Mutating a minibinder against a Xanthobacter response regulator

The target is a response regulator from Xanthobacter: MRDQPAGRGTILLVEDEPFVALLVQQVLEDHGFAVVVATHGRAALEQVERSRPGATWAGSAPLEGSLAAAPDALVLALVDMGLPDMDGGDVVRALRRLLPALPIVIATGYATEEIEAEFARVDGVAVIRKPYDGSTLRTTFQRFGIDLPEE

The starting minibinder is: GREEEREEATAALIAAFRRYRRGEISERELWEALAEYIEANPGDEDGDVINAILLLLYFIRVKRRRNR

Predicted complex (target, then binder):
């Protein structure tokens, strides 16, 4: 069976390591999501800014593969804390301001309790520990009512 | 240099993974590419190498189940 579930939404993946990004993208695409990858914090915020109504753009169509060109609505952001240009927490805080209702999943390699304590009262935010796999993503997404069926 | 070698190993692993997904190479060949990636990234400071391994194991498990 090679049929993909269709039309489940777009996920913004903020991850600087190319192979991890590819693997996570493939997990999500296998489950019917579109994925837009941002390799650093500023790129992620620019993607969101340019996808909003009223964004100033040079009058051309959005770039293929960008969030602005994505066929389905953004339903979740998965953000690595270990980004090369910004504290991932700053990215999460900025995303929350730009998109108040967007579910955000934070991936961190350490200080999980401290990061969880900071974001525990921020609506729609979950923290996962690196290393994670598809099972972790499935369990976490279920918290937001996003189904990631077992293969 | 060293950064270029790291980038080459990463690109090779990405290519190997795609070929593995298409059934063009074996699981053993994929693990060989991963080993070279690990050797090229001796400091795993953000846990990215370990995370890649767990995610890769997930894909291998899924493929094995589909092949049964």
């Amino acid at each position: 069976m090679r049929d993909q579930p269709a039309g489940r939404g777009t996920i913004l993946l903020v991850e600087d390591e190319p192979f991890v990004a590819l693997l996570v993208q493939q997990v999500l695409e296998d489950h019917g999501f579109a994925v837009v990858v941002a390799t650093h914090g500023r790129a992620a915020l620019e993607q969101v800014e340019r996808s909003r109504p009223g964004a100033t753009w040079a009058g051309s169509a959005p770039l293929e593969g960008s969030l602005a060109a994505a066929p389905d609505a953004l339903v979740l952001a998965l953000v690595d804390m270990g980004l090369p240009d910004m504290d991932g927490g700053d990215v999460v805080r900025a995303l929350r301001r730009l998109l108040p209702a967007l579910p955000i999943v934070i991936a961190t390699g350490y200080a999980t309790e401290e990061i969880e304590a900071e974001f525990a009262r921020v609506d729609g935010v979950a923290v996962i520990r690196k290393p994670y796999d598809g099972s972790t993503l499935r369990t976490t997404f279920q918290r937001f009512g996003i189904d990631l069926p077992e293969e | 240099g060293r950064e270029e070698e790291r980038e080459e190993a990463t690109a090779a692993l990405i290519a190997a993974f795609r070929r593995y997904r298409r059934g063009e190479i074996s699981e053993r060949e994929l693990w060989e590419a991963l080993a070279e990636y690990i050797e090229a990234n001796p400091g795993d400071e953000d846990g990215d190498v370990i995370n890649a391994i767990l995610l890769l194991l997930y894909f291998i498990r899924v493929k094995r189940r589909r092949n049964r």

All structures, and the effect of every mutation, are computed predictions rather than measurements.

Round 1. Are A52->L and R66->K likely to harm binding? Prediction: yes, very much so.

The binder's small A52 rests against target F19, and leucine extends to V20 as well. Nearby, binder D48 loses its packing with target E17, while position 66 only grazes target E151 either way. Crowding at 52 is a plausible cause, though the mutations are not tested separately.

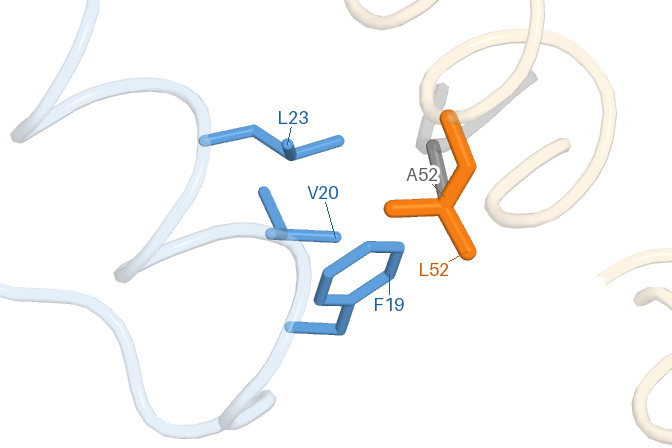
Binder A52->L beside target F19, V20 and L23, with the old side chain gray, the new one orange and the target's residues blue. In every panel, a dashed line is a polar contact in that particular model; the text goes by what most predictions agree on, which may be fewer bonds.

Round 2. How should I14->Y with N51->D rank against the parent sequence, still the starting design? Prediction: far below it.

Tyrosine keeps isoleucine's contacts with target P18, F19 and L22 and adds a hydrogen bond to the P18 backbone. Aspartate keeps the bond to the target's Y132 backbone and gains a salt bridge with K130, but leaves P131. Extra bulk or a partly buried charge may outweigh the new bonds.

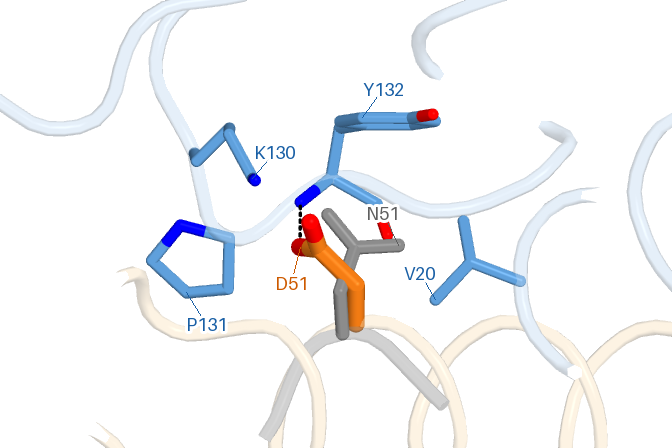
N51->D among target V20, K130, P131 and Y132.

Round 3. Where does D48->R with N51->F land relative to the parent sequence? Prediction: below it.

Binder D48 pairs with target K130 beside the acidic E15, D16 and D80, whereas arginine pairs with D16. Phenylalanine spreads onto target V20 and K130 but cannot make asparagine's hydrogen bond to the Y132 backbone, which may contribute to the decline. Binder I50 also leaves target P131.

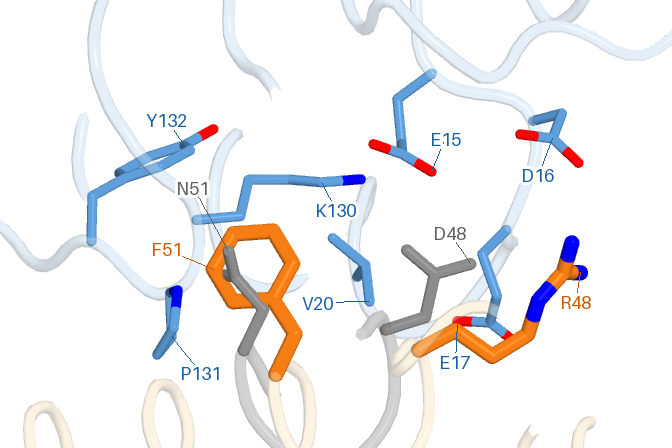
D48->R and N51->F near target E15, D16, E17, K130 and Y132.

Round 4. Do R18->K and L56->A make the binder less effective? Prediction: yes, far less effective.

Binder R18 only brushes target L22, as L56 does F19 and L23. The variant cannot be placed reliably on the target, so its contacts are unknown. Perhaps leucine supports the binder's own core, but that is a guess.

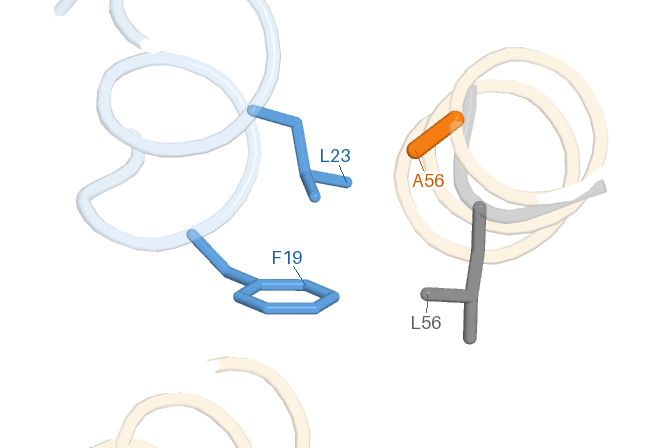
L56->A near target F19 and L23, with the variant overlaid on the parent's pose.

Round 5. Is combining T10->A and F59->Y likely to be harmful? Prediction: no, likely neutral.

Alanine retreats from target P18, and tyrosine gives up phenylalanine's close fit against target L23, Q26 and V27. Other contacts may compensate: binder R21 settles against target Q26, binder L56 meets target F19, and binder R66 forms a salt bridge with target D30. The parent sequence stays.

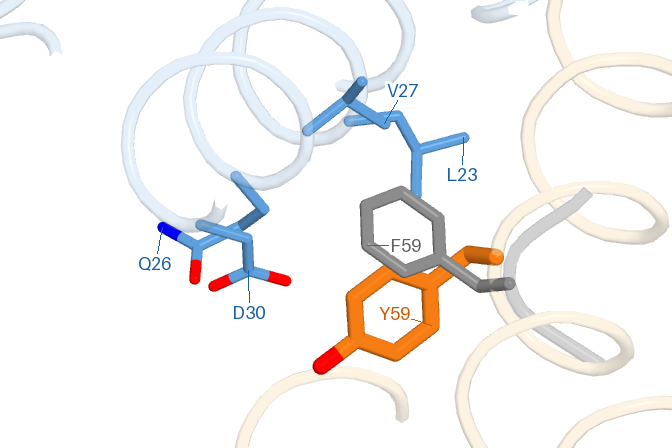
F59->Y beside target L23, Q26, V27 and D30.

Round 6. How should I14->Q with R18->P rank against the parent sequence? Prediction: about level with it.

Glutamine covers target P18, F19 and L22 just as isoleucine does, and proline gives up only a glancing contact with L22. Proline usually disturbs helices, yet this pair in the first helix shows no clear net cost. Neither mutation is kept.

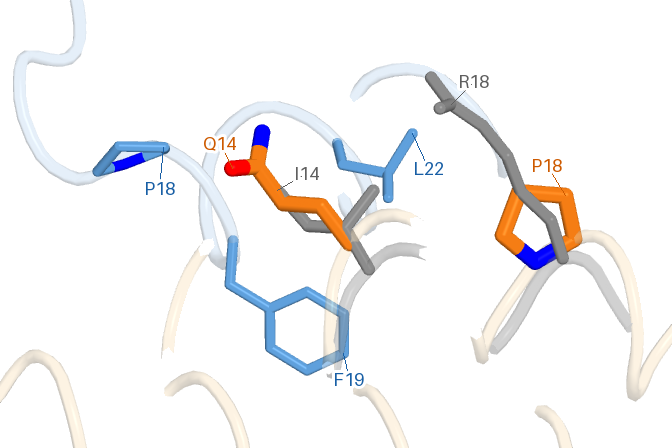
I14->Q and R18->P opposite target P18, F19 and L22.

Round 7. Where does N51->Y with A52->M land? Prediction: below the parent sequence.

Both larger side chains reach target V20, with tyrosine also meeting K130 and methionine E17. Tyrosine hydrogen bonds to target Y132, but the original backbone bond is gone. Binder D48 and I50 lose their packing against target E17 and P131 respectively, suggesting that bulk here displaces neighbors.

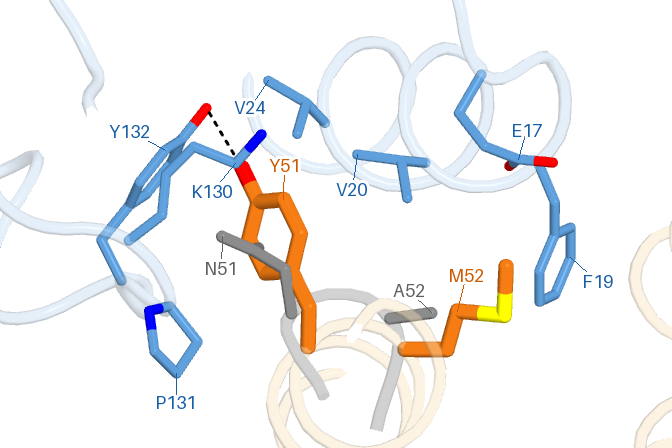
N51->Y and A52->M among target E17, F19, V20, K130, P131 and Y132.

Round 8. Do G1->S and L13->V make the binder less effective? Prediction: no, more effective.

Position 1 has no lasting target contact before or after. Valine, in the first helix, still touches target F19, and binder Y37 now lies against that ring too. The shorter side chain may let the helices close around F19, though its effect is not isolated. Both mutations enter the parent sequence.

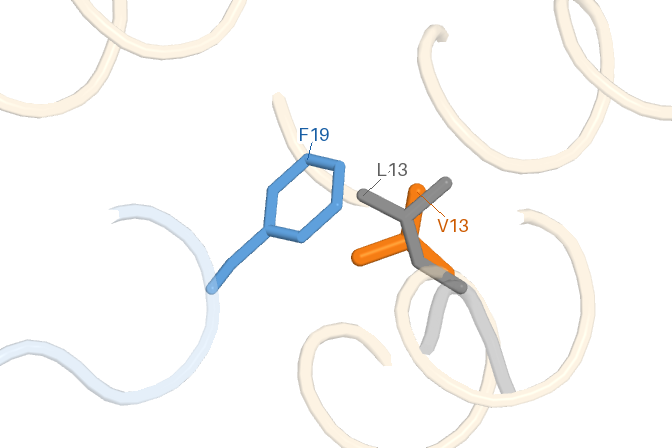
L13->V next to target F19.

Round 9. Are A52->F and F59->M likely to hurt the new parent sequence? Prediction: yes, badly.

Phenylalanine at 52 extends from target F19 to L23, while methionine at 59 loses L23. The first helix loosens too: binder I14 leaves target P18, binder F17 leaves target F19, and binder R21 loses its hydrogen bond to target Q26. A large residue at 52 may wedge the surfaces apart.

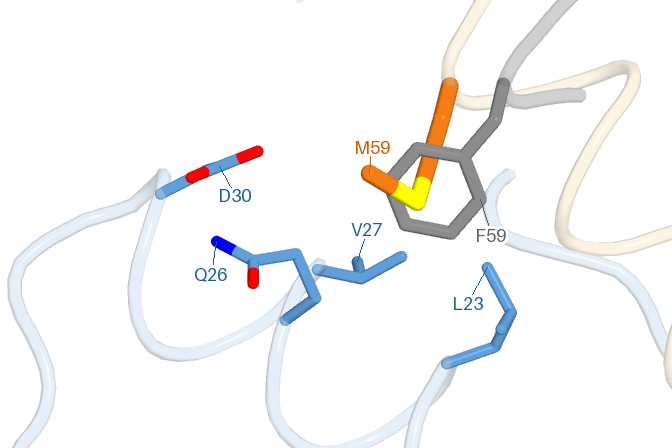
F59->M beside target L23, Q26, V27 and D30.

Round 10. How should D48->E with I50->R rank? Prediction: level with the parent sequence.

Glutamate stays against target E17 but loses V20 and the K130 salt bridge, so that bridge appears dispensable here. Arginine maintains isoleucine's contact with target P131, presumably through its hydrocarbon stem, and binder N51 gains contact with target K130. The parent sequence is unchanged.

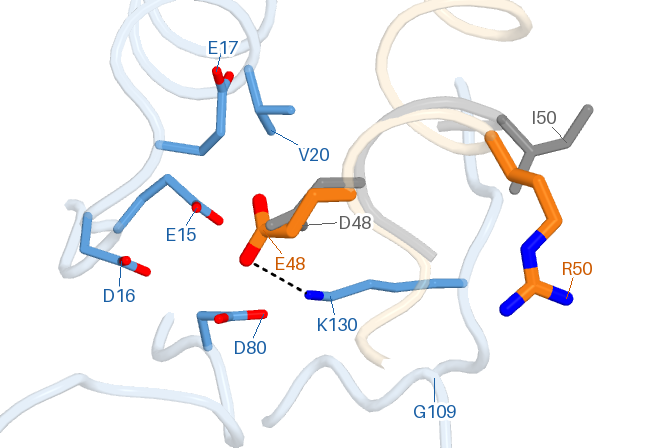
D48->E and I50->R near target E15, D16, E17, D80 and K130.

Round 11. Where does I50->W with F59->W land relative to the parent sequence? Prediction: above it.

Binder W50 still rests on target P131. W59 keeps target Q26, gives up L23 and V27, and hydrogen bonds to D30, which loses its salt bridge with binder R21. Binder L55 and L56 gain contact with target Y132 and L23 respectively. Tryptophan's ring NH may suit this polar edge, although either mutation could be responsible. Both are carried forward.

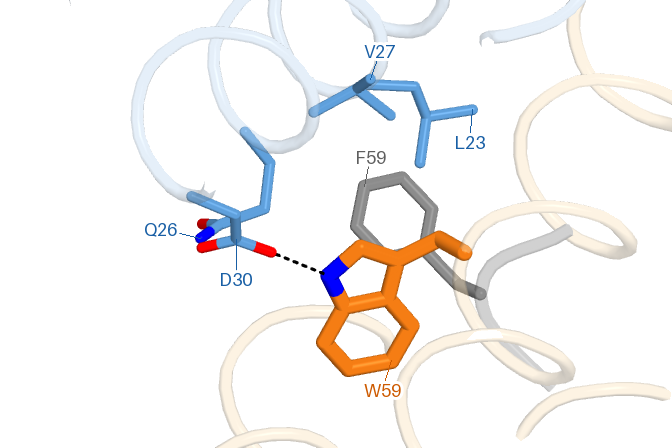
F59->W beside target L23, Q26, V27 and D30.

Round 12. Do Y37->K and L56->V make this parent sequence less effective? Prediction: yes, less effective.

Binder Y37, in the second helix, lies against target E17 and F19 and hydrogen bonds to E17. Lysine keeps F19 but offers E17 only a salt bridge. Valine keeps target L23 and adds F19, while binder L55 loses target Y132. A flexible charge may be a poor substitute for the ring, or valine may support the third helix less well.

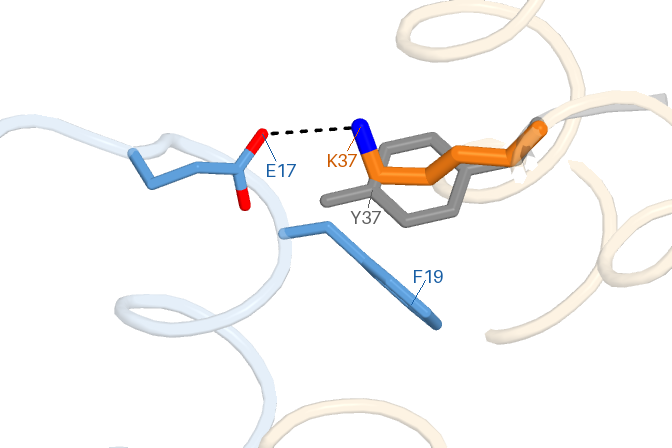
Y37->K facing target E17 and F19.

Round 13. Are L34->Y and R65->K likely to impair binding? Prediction: yes, likely harmful.

Tyrosine turns a faint contact with target F19 into a full one. Binder R65 forms a salt bridge with target E150 and leans on E151, whereas the shorter lysine holds neither. The cost could come from that loss or from crowding around F19.

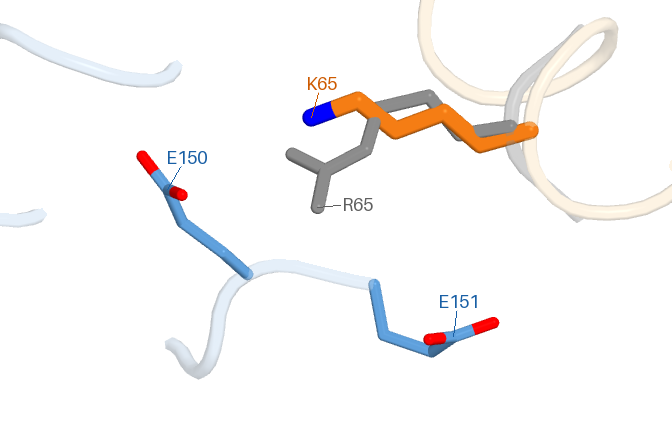
R65->K near target E150 and E151.

Round 14. How should I14->L with L55->M rank against the parent sequence? Prediction: about level.

Leucine preserves the contacts with target P18, F19 and L22. Methionine keeps the old contacts at 55 and adds target V27, but binder L54 slips off target Y132 and D133. These hydrophobic swaps seem to balance out, and neither is kept.

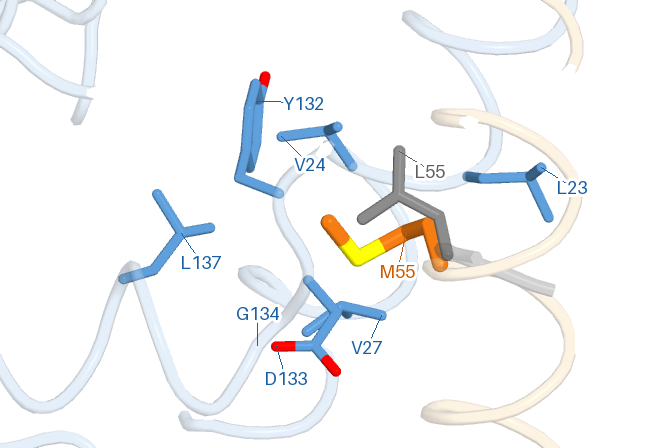
L55->M among target L23, V24, V27, Y132 and D133.

Round 15. Where does I14->M with Y37->Q land? Prediction: far below the parent sequence.

Methionine touches the same target residues as isoleucine. Glutamine, however, loses tyrosine's hydrogen bond to target E17 and only skims E17 and F19. Together with round 12, this suggests that the ring at 37 matters, though neither round changes it alone.

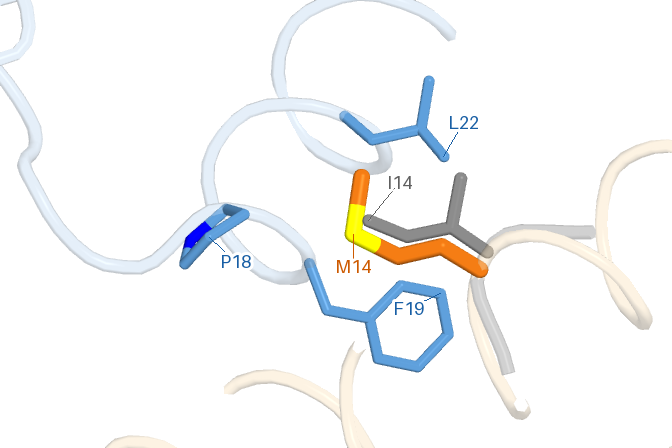
I14->M opposite target P18, F19 and L22.

Round 16. Do V13->Y and D48->Y make the binder less effective? Prediction: yes, much less effective.

Tyrosine at 13 still meets target F19, but binder I14 and F17 lose it, as though pushed aside. Tyrosine at 48 keeps target E17 while losing V20 and the K130 salt bridge. Round 10 tolerates those losses at 48, so excess bulk is the likelier explanation.

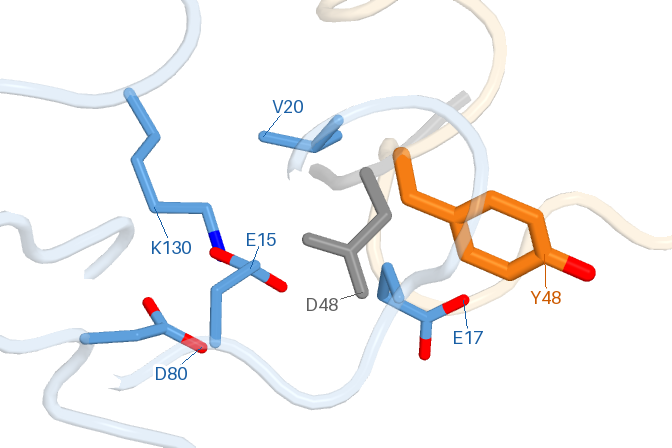
D48->Y among target E15, E17, V20, D80 and K130.

The best predicted binder is the round 11 design, carrying G1->S, L13->V, I50->W and F59->W: SREEEREEATAAVIAAFRRYRRGEISERELWEALAEYIEANPGDEDGDVWNAILLLLYWIRVKRRRNR

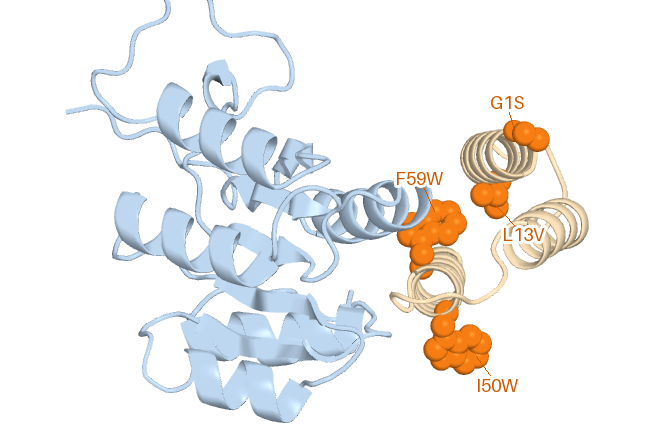
The final complex, with the target pale blue, the binder pale orange and the mutated side chains as orange spheres.

The predictions favor a close hydrophobic fit around target P18, F19, L22 and L23, supplied by binder V13, I14, F17, A52, L55 and L56. They lean toward compact side chains at 13 and 52, leucine at 56, and a tyrosine at 37 that both touches target F19 and hydrogen bonds to E17. Binder position 14 appears to accept leucine or glutamine too.

Around that center, the favored binder has a small neutral amide at 51 to bond with the target's Y132 backbone, and an acidic residue at 48 near target K130. Tryptophans at 50 and 59 meet target P131 and D30 respectively, and arginine at 65 reaches target E150.

Because the mutations come in pairs, these preferences remain inferences. Still, the predictions argue against enlarging binder position 52, putting rings at 13, 48 or 51, shrinking L56 or replacing Y37. Around target F19 especially, they favor side chains that leave their neighbors room to make contact.